Target, a bacterial HEPN domain-containing protein: MNKNDLESLSAIRFNEAKCLLDNGFYHGAYYLCGYSVECALKACIAKTFQQHEFPNKKIVMDSYTHDLSQLLKIANLHQTLQNDLRSDSSLEINWTVVKDWSEQFRYENNISQAMAEQLRDAVGDQNSGVLKWVKAHW

Starting antibody Fv, numbered sequentially along each chain: VH: EVQLVQSGAEVKKPGSSVKVSCKASGGTSKKYFISWVRQAPGQGLEWMGAILMSSGAANYAQKFQGRVTITADESTSTAYMELSSLRSEDTAVYYCARTLLGLYYLDYWGQGTLVTVSS VL: NFMLTQPHSVSESPGKTVTISCTRSSGDIRHNFVQWYQQRPGSAPTTVIYENNKRPSGVPDRFSGSIDSSSNSASLTISGLKTEDEADYYCQSYQYGPRYLIFGGGTKLTVL

Predicted structure:
């Protein structure tokens, strides 16, 4: 799956998450919403391979994770994010919400409406949303 | 059970500043906001701002931007609110209150701290 | 930012039902949860309704919350009114981007 495929999949997953949320399927909305950010970060990682065609097996294997903080580091965006968090407290709140999206919550049966809506807002906010931030770097 | 315990009442002169503390205890979650809400005598509740305890990120109501600073010491579970350039209309009871990350309501409130600003 | 408008005061007799309104000035009342707090004189507020219509443990079922999209408002209804219900009541909602909490002006409930 290349960079363009991952960018498209990120948008598809976010739109599907909003649809599921609107229809009361909170667990699915929560999962797909976090997965949209995962896809976007993987697109940032794929960008680093386009300039250098020396596939590093470790980087490829490490990219098969659902840990958004790890994907951020692999994309070499960790310091950039830390700098931007210091100047935008809303982005910092939103990243905390998105960072806590994890494998354990994907299997949790009691995702509430409030939890799903908070993640949708943290991911998709037009001013300080995490997805907007990641897209500025892909 | 969660408790929020605030520092004691204060009497201040105009132009000075005040710093109120709020210590949270008894909870298991580390992911919560502490909001600061004030209530002038005979008036309603007014949200001033909040801090996410785990990160130290704070948001402020526009009315208080530039005069209020909210900080946290996560190691002691204590939030602080500092209001500067005090005026007589800042005389109020100042409450802290908690919201869990993932929720939008204030589930526990401190006992309140009366700040009196008089010449 | 939007505002939440409440009547300044309401009164009703013991045993009767009272409804306190909370009207949102802009945007759809359904998009952001509404909470209700009770504040007795000299005390900190306590939650009586959260997420539009849910009661915390220990709040009697005679307290209920509702949303009306046609009037763009929320309501707190207290049935079987008791003298201990005499208090100030505040609605609260929120906005996102940035995250702010927004209180209504408060309603003084008198039980006569």
């Amino acid at each position: 799956m290349n960079k363009n495929d991952l960018e498209s999949l990120s948008a598809i997953r976010f739109n599907e998450a909003k649809c599921l949320l609107d229809n009361g399927f909170y667990h699915g909305a929560y999962y797909l919403c976090g997965y949209s950010v995962e896809c976007a970060l993987k697109a940032c990682i794929a960008k680093t391979f386009q300039q250098h065609e020396f596939p590093n097996k470790k980087i490829v294997m490490d990219s098969y994770t659902h840990d958004l903080s790890q994907l951020l580091k692999i994309a070499n965006l960790h310091q950039t994010l830390q700098n931007d968090l210091r100047s935008d407290s809303s982005l910092e709140i939103n990243w905390t919400v998105v960072k806590d999206w994890s494998e354990q919550f994907r299997y949790e049966n009691n995702i509430s409406q409030a939890m799903a809506e908070q993640l949708r807002d943290a991911v998709g906010d037009q001013n300080s949303g995490v997805l907007k931030w990641v897209k500025a770097h892909w | 059970e969660v408790q929020l315990v605030q520092s004691g009442a204060e009497v201040k002169k105009p132009g000075s500043s005040v710093k109120v503390s709020c210590k949270a205890s008894g909870g298991t979650s580390k992911k919560y906001f502490i909001s600061w809400v004030r209530q002038a005598p005979g008036q309603g509740l007014e949200w001033m701002g909040a801090i996410l305890m785990s990160s130290g990120a704070a948001n402020y109501a526009q009315k208080f931007q530039g005069r209020v600073t909210i900080t946290a010491d996560e190691s002691t579970s204590t939030a602080y609110m500092e209001l500067s350039s005090l005026r007589s209309e800042d005389t109020a009871v100042y409450y802290c209150a908690r919201t869990l990350l993932g929720l939008y309501y204030l589930d526990y409130w401190g006992q309140g701290t009366l700040v009196t600003v008089s010449s | 930012n939007f505002m939440l408008t409440q009547p300044h005061s309401v009164s009703e007799s013991p045993g009767k039902t009272v409804t306190i309104s909370c009207t949102r000035s802009s945007g759809d009342i359904r998009h952001n949860f509404v909470q209700w707090y009770q504040q007795r004189p000299g005390s900190a507020p306590t939650t009586v309704i959260y997420e539009n219509n849910k009661r915390p443990s220990g709040v009697p079922d005679r307290f209920s919350g509702s949303i009306d999209s046609s009037s763009n408002s929320a309501s707190l209804t207290i049935s079987g009114l008791k003298t201990e219900d005499e208090a100030d009541y505040y609605c609260q909602s929120y906005q996102y981007g940035p995250r702010y909490l927004i209180f209504g002006g408060g309603t003084k409930l008198t039980v006569l």

All structures and outcomes described here were computed, and none was checked by experiment.

## Mutant 1

Heavy-chain L101Y came out far behind the starting baseline in the prediction. Leu101, in CDR-H3, had rested against target Val97, whereas the tyrosine mutant could not be placed reliably on the target. The aromatic ring may have been too large for this site.

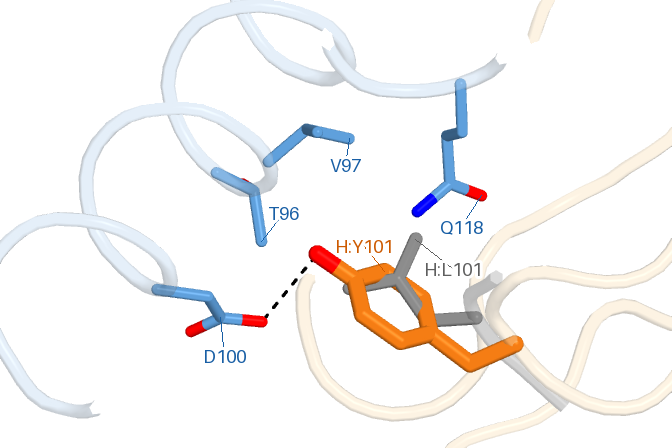
Heavy-chain L101Y, with the old side chain in gray, the new one in orange, and target Thr96, Val97, Asp100 and Gln118 in blue. These views use one predicted model apiece and draw its polar contacts as dashes; the description keeps to bonds found in a majority of the models.

## Mutant 2

Predicted affinity fell sharply with heavy-chain L52F + light-chain E51R + Y94E. Heavy-chain Leu52 had covered target Ile93 and Thr96, while light-chain Glu51 and Tyr94 had grazed target Ala114 and Glu117, respectively. No dependable binding mode emerged, and the effects of added bulk and altered charge could not be separated.

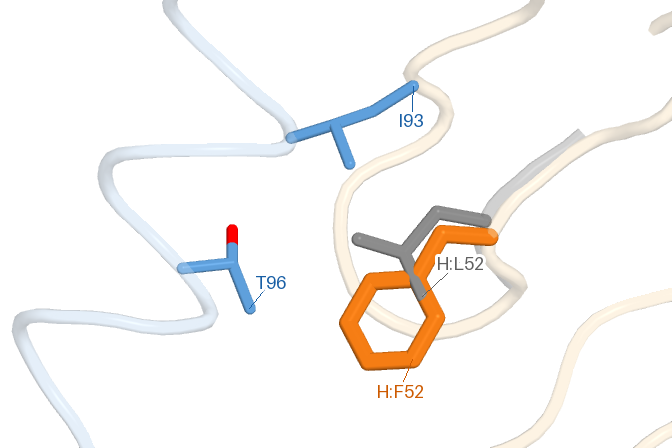
Heavy-chain L52F beside target Ile93 and Thr96, with the mutant superimposed on the earlier pose.

## Mutant 3

Light-chain F33Y underperformed badly in silico. Phe33, in CDR-L1, had lain against target Gln113 and Ala114, and the mutant's placement was uncertain. Tyrosine adds only a hydroxyl, which perhaps found neither room nor a polar partner.

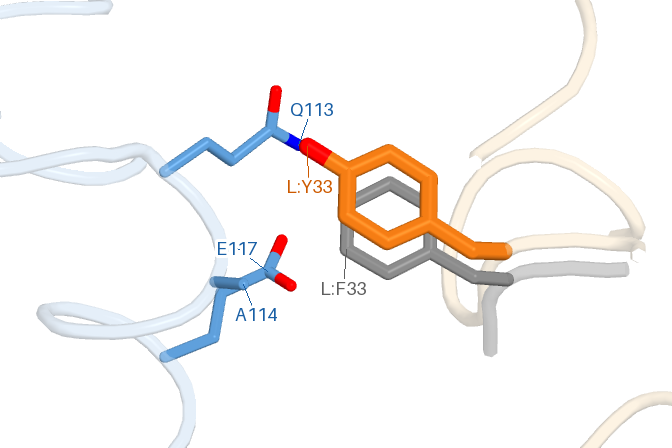
Light-chain F33Y near target Gln113, Ala114 and Glu117.

## Mutant 4

With heavy-chain L101I, predicted affinity fell steeply. Leucine had contacted target Val97, but its isomer gave no trustworthy complex. Together with the tyrosine result, this suggested that leucine's shape mattered, since isoleucine is similarly hydrophobic but branches closer to the backbone.

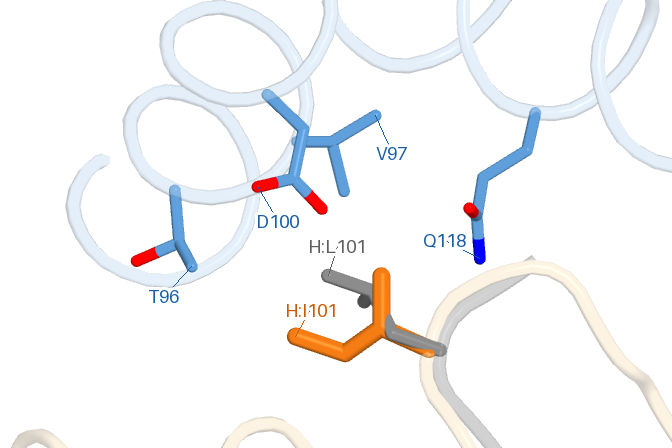
Heavy-chain L101I among target Thr96, Val97, Asp100 and Gln118.

## Mutant 5

Heavy-chain L103I finished about level with the baseline in the prediction and was not kept. Leu103, in CDR-H3, had brushed target Ala114 and Gln118, and isoleucine brushed only Gln118. Heavy-chain Lys31 also lost its packing against target Asp100. Such marginal contact at position 103 probably explained the tolerance.

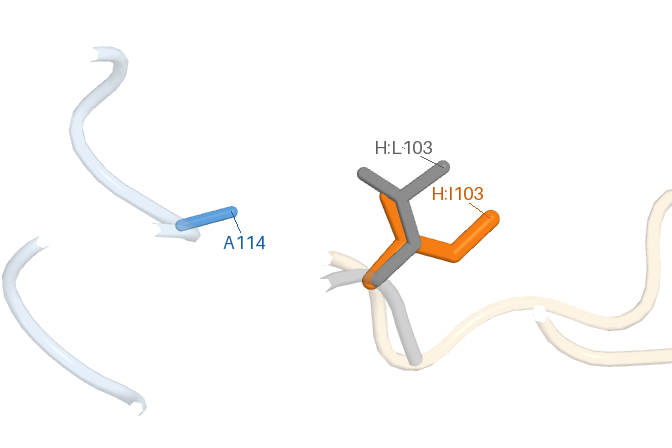
Heavy-chain L103I next to target Ala114.

## Mutant 6

Heavy-chain G102Y outperformed the baseline in silico and replaced it. The glycine backbone had hydrogen-bonded to target Gln118. Tyrosine instead lay against target Asp100 and Met115 and hydrogen-bonded to Asp100, while the backbone of heavy-chain Leu101 took over the bond to Gln118. The gain plausibly came from covering more surface while keeping Gln118 paired.

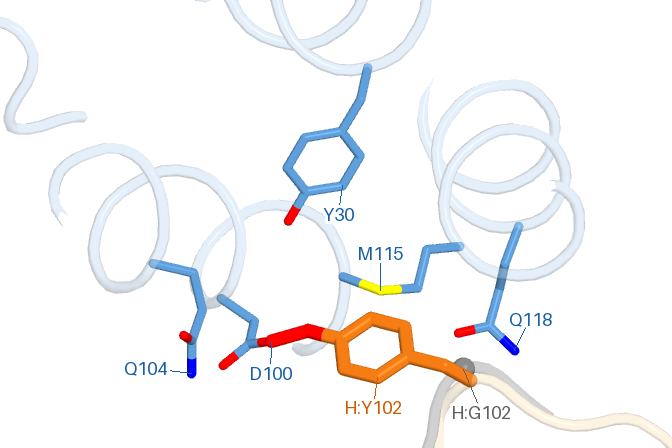
Heavy-chain G102Y with target Tyr30, Asp100, Gln104, Met115 and Gln118.

## Mutant 7

Predicted affinity rose with light-chain P98Y, which was carried forward. Pro98, in CDR-L3, had only skimmed target Ser90, whereas tyrosine settled against target Gln118. Heavy-chain Tyr104 gained packing with target Ala114 and a hydrogen bond to target Glu117, and light-chain Arg99 replaced light-chain Tyr96 as the partner of target Asn94. Heavy-chain Lys31 lost a salt bridge to target Glu103, and light-chain Phe33 left Ala114. The benefit may have lain in this wider rearrangement.

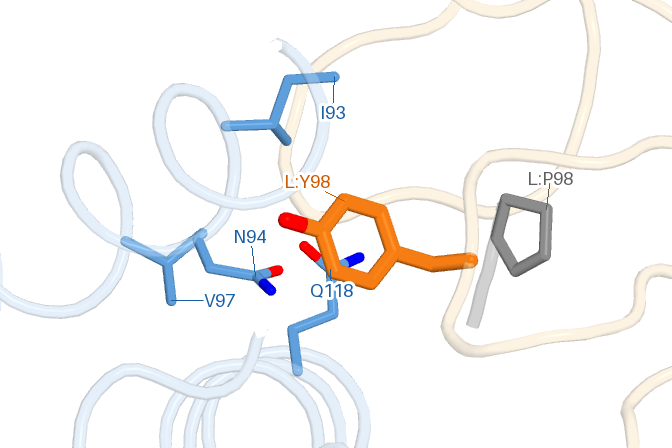
Light-chain P98Y near target Ile93, Asn94, Val97 and Gln118, with the old binder overlaid on the new pose.

## Mutant 8

Heavy-chain L103S + light-chain Y98P came out far behind in the prediction. Serine stayed at the fringe of the interface, as leucine had, but proline lost the tyrosine's contact with target Gln118. The binder shifted, and despite gains elsewhere, heavy-chain Tyr104 released target Ala114 and Glu117. This reversal of the previous gains pointed to the proline without isolating it.

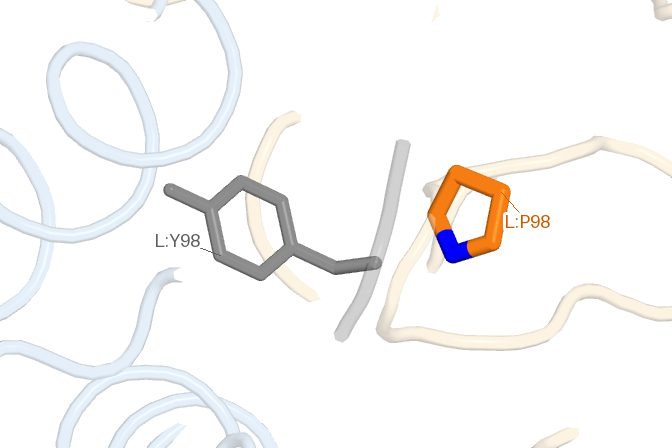
Light-chain Y98P, with the old binder overlaid on the new pose and no target residue near enough to draw.

## Mutant 9

Heavy-chain L103S + light-chain Y96S came out ahead in the prediction and became the baseline. Heavy-chain position 103 still grazed target Gln118, and light-chain position 96 traded faint contact with target Asp125 for faint contact with target Asp121. These contacts did not explain the gain, though Ser103 was evidently acceptable in this setting.

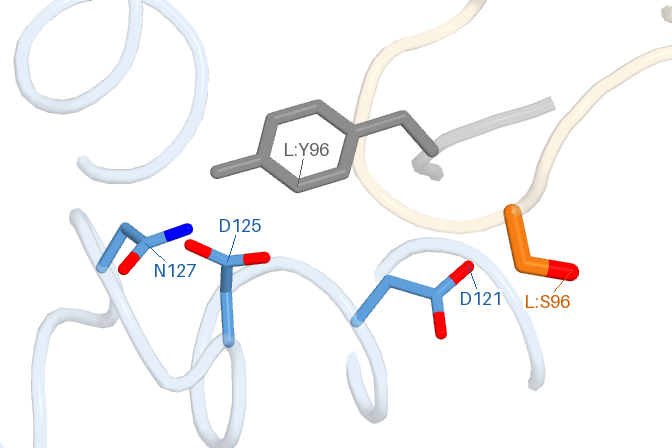
Light-chain Y96S beside target Asp121, Asp125 and Asn127.

## Mutant 10

Light-chain R30K left predicted affinity essentially unchanged, and the baseline stood. Neither side chain made lasting contact with the target from this CDR-L1 position, and both carry a positive charge.

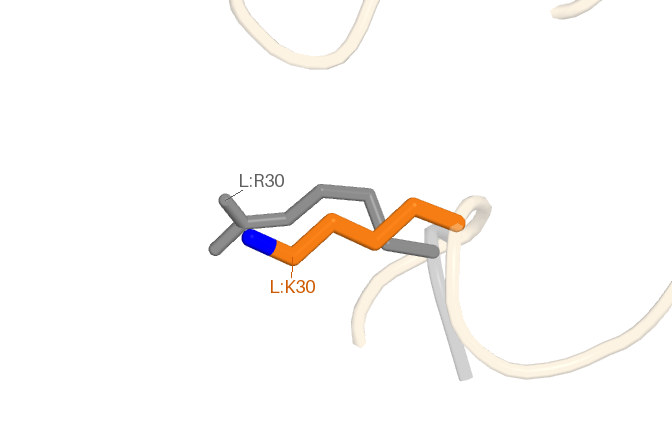
Light-chain R30K, with no target residue within drawing range.

## Mutant 11

Light-chain S96E + Y98F + R99M greatly underperformed in silico. Glutamate lost the serine's slight contact with target Asp121, possibly through charge repulsion. Tyr98 had no persistent contact in this baseline, and phenylalanine only brushed target Ile93, while methionine gave up the arginine's packing there. Heavy-chain Tyr104 also lost its bond to target Glu117. No single replacement could be blamed.

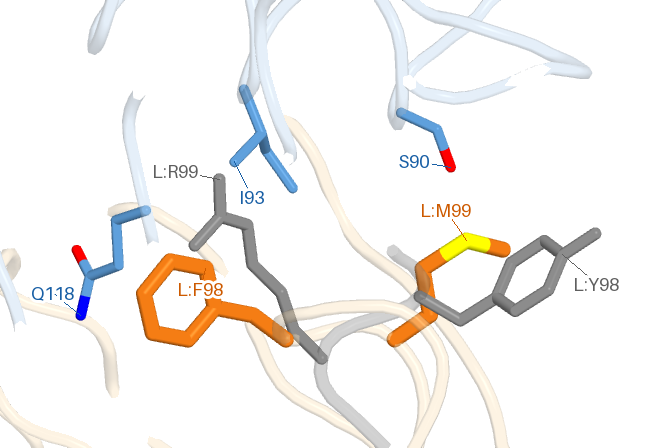
Light-chain Y98F + R99M near target Ser90, Ile93 and Gln118, with the old binder overlaid on the new pose.

## Mutant 12

Predicted affinity fell with heavy-chain Y102G. Tyrosine had contacted target Val97, Asp100, Met115 and Gln118 and hydrogen-bonded to Asp100. Glycine offered only a backbone bond to Gln118, taken over from heavy-chain Leu101, and heavy-chain Tyr104 lost its bond to target Glu117. The ring therefore appeared useful in this background and was retained.

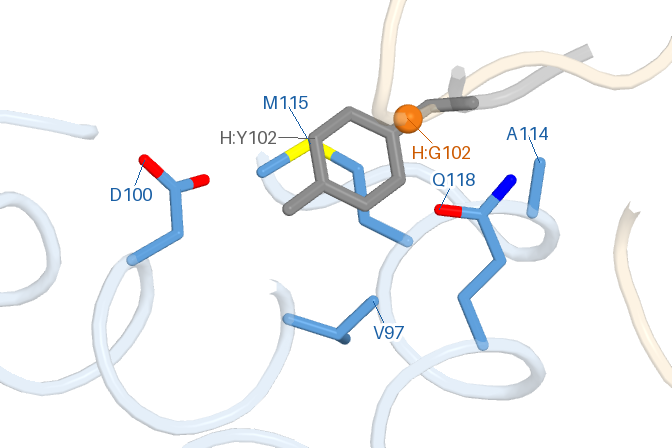
Heavy-chain Y102G with target Val97, Asp100, Ala114, Met115 and Gln118.

## Mutant 13

The prediction put heavy-chain A57N + light-chain S96K + Y98Q far behind. Heavy-chain Ala57 had nestled among target Ser89, Glu92 and Ile93, whereas asparagine engaged only Glu92, albeit with a hydrogen bond. Neither new light-chain residue held on to the target, and the binder sat differently. Disruption of a snug alanine site was one possible cause.

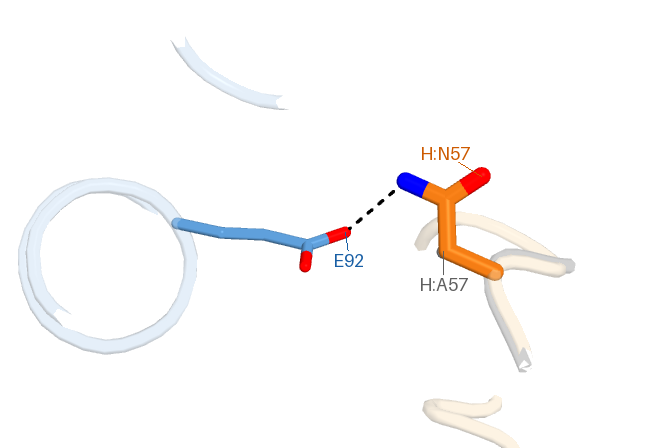
Heavy-chain A57N beside target Glu92, with the old binder overlaid on the new pose.

## Mutant 14

Heavy-chain A58K + Y104T + light-chain S96R underperformed in silico. Heavy-chain position 58 lost its backbone bond to target Ser89. Threonine merely grazed target Gln118, where Tyr104 had covered target Ala114 and Gln118 and bonded to Glu117. Light-chain Arg96, like serine, scarcely reached target Asp121. New contacts elsewhere, including a bond from heavy-chain Tyr102 to target Tyr30, apparently did not compensate.

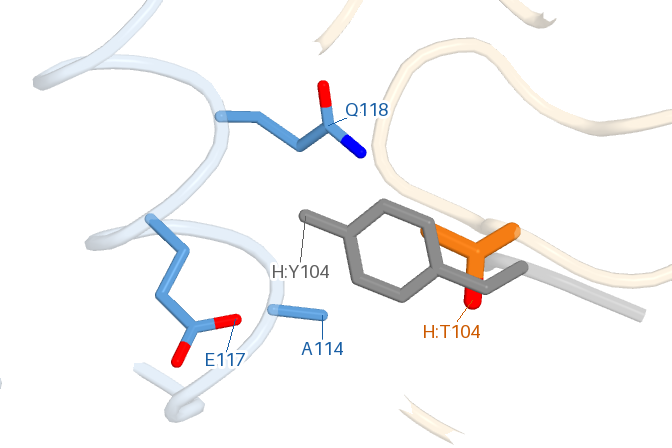
Heavy-chain Y104T near target Ala114, Glu117 and Gln118.

## Mutant 15

With heavy-chain S103N + light-chain Y98N, predicted affinity fell sharply. The faint contact at heavy-chain position 103 moved from target Gln118 to Ala114, and light-chain position 98 remained unengaged. The damage may have been indirect, since heavy-chain Tyr104 again lost target Ala114 and Glu117.

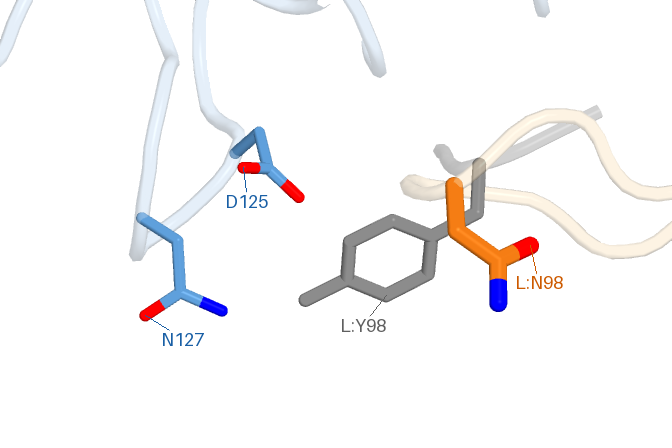
Light-chain Y98N near target Asp125 and Asn127.

## Mutant 16

Heavy-chain L52F alone came out far behind in the prediction. Leucine had spanned target Ile93 and Thr96 from CDR-H2, but phenylalanine kept only Thr96. Heavy-chain Tyr104 also parted from target Ala114 and Glu117, suggesting that the rigid ring disturbed the fit beyond its own site.

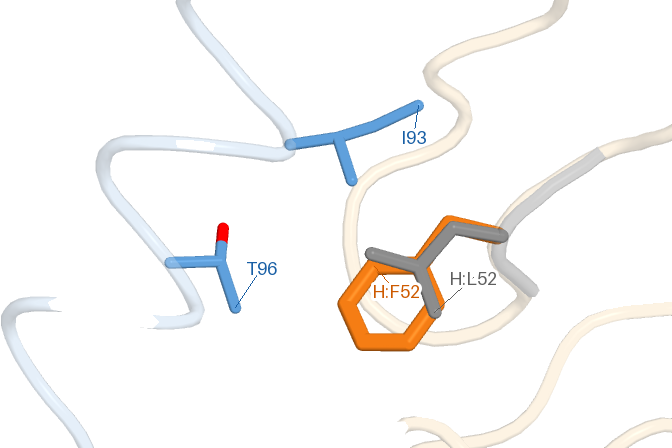
Heavy-chain L52F beside target Ile93 and Thr96.

## Mutant 17

Heavy-chain Y102G + light-chain F33T + Y98P outperformed the baseline in silico and was adopted. Glycine exchanged the tyrosine's contacts for backbone hydrogen bonds with target Met115 and Gln118. Threonine kept the phenylalanine's contact with target Gln113 and added a backbone bond to target Glu117. Proline skimmed target Ser90 and Asp125, where tyrosine had been unengaged.

Light-chain His31 gained a backbone bond to target Arg120, and heavy-chain Lys31 and Leu101 engaged target Glu103 and Asp100, respectively. Heavy-chain Leu101 and Tyr104 lost their bonds to target Gln118 and Glu117. Both reversions had appeared in losing mutants, so the smaller threonine may have allowed a closer fit that suited them, but it was never tested alone.

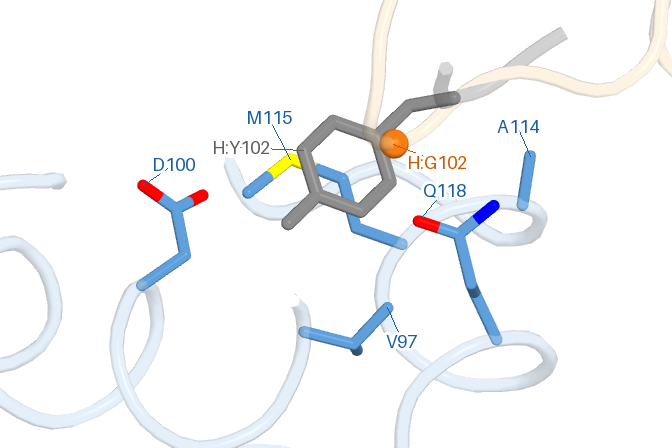
Heavy-chain Y102G among target Val97, Asp100, Ala114, Met115 and Gln118.

## Overall ranking

Mutant 17 ranked highest, far ahead of the start in the prediction and with a confidently modelled interface. Its net replacements were heavy-chain L103S + light-chain F33T + Y96S.

Final sequence: VH: EVQLVQSGAEVKKPGSSVKVSCKASGGTSKKYFISWVRQAPGQGLEWMGAILMSSGAANYAQKFQGRVTITADESTSTAYMELSSLRSEDTAVYYCARTLLGSYYLDYWGQGTLVTVSS VL: NFMLTQPHSVSESPGKTVTISCTRSSGDIRHNTVQWYQQRPGSAPTTVIYENNKRPSGVPDRFSGSIDSSSNSASLTISGLKTEDEADYYCQSYQSGPRYLIFGGGTKLTVL

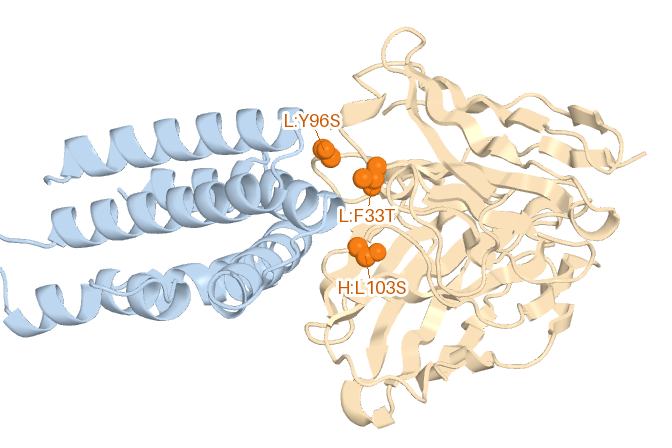
The final complex, with the target in pale blue, the binder in pale orange and side chains that differ from the start as orange spheres.

## What the predictions favored

On this mostly helical site, the predictions favored closely fitted hydrophobic contact around target Ile93, supplied by heavy-chain Phe33, Leu52 and the small Ala57. Heavy-chain Lys31 offered positive charge to target Asp100 and Glu103. Leucine was preferred at heavy-chain position 101, and the ring of heavy-chain Tyr104 covered target Ala114 and Gln118.

The best light chain contributed mainly hydrogen bonds: Thr33 and Tyr94 to target Glu117, His31 and Tyr94 to target Arg120, Ser96 to target Asp121, and Glu51 to the target backbone at Gln113 and Ala114.

Some preferences depended on context. With light-chain Phe33 present, tyrosine was favored at heavy-chain 102 and light-chain 98, yet the top design paired light-chain Thr33 with glycine and proline at those positions.

The predictions clearly disfavored phenylalanine at heavy-chain 52, tyrosine or isoleucine at heavy-chain 101, and tyrosine at light-chain 33. Charged residues at light-chain 96, a larger residue at heavy-chain 57 and loss of the ring at heavy-chain 104 also looked worth avoiding, although each was seen only alongside other replacements.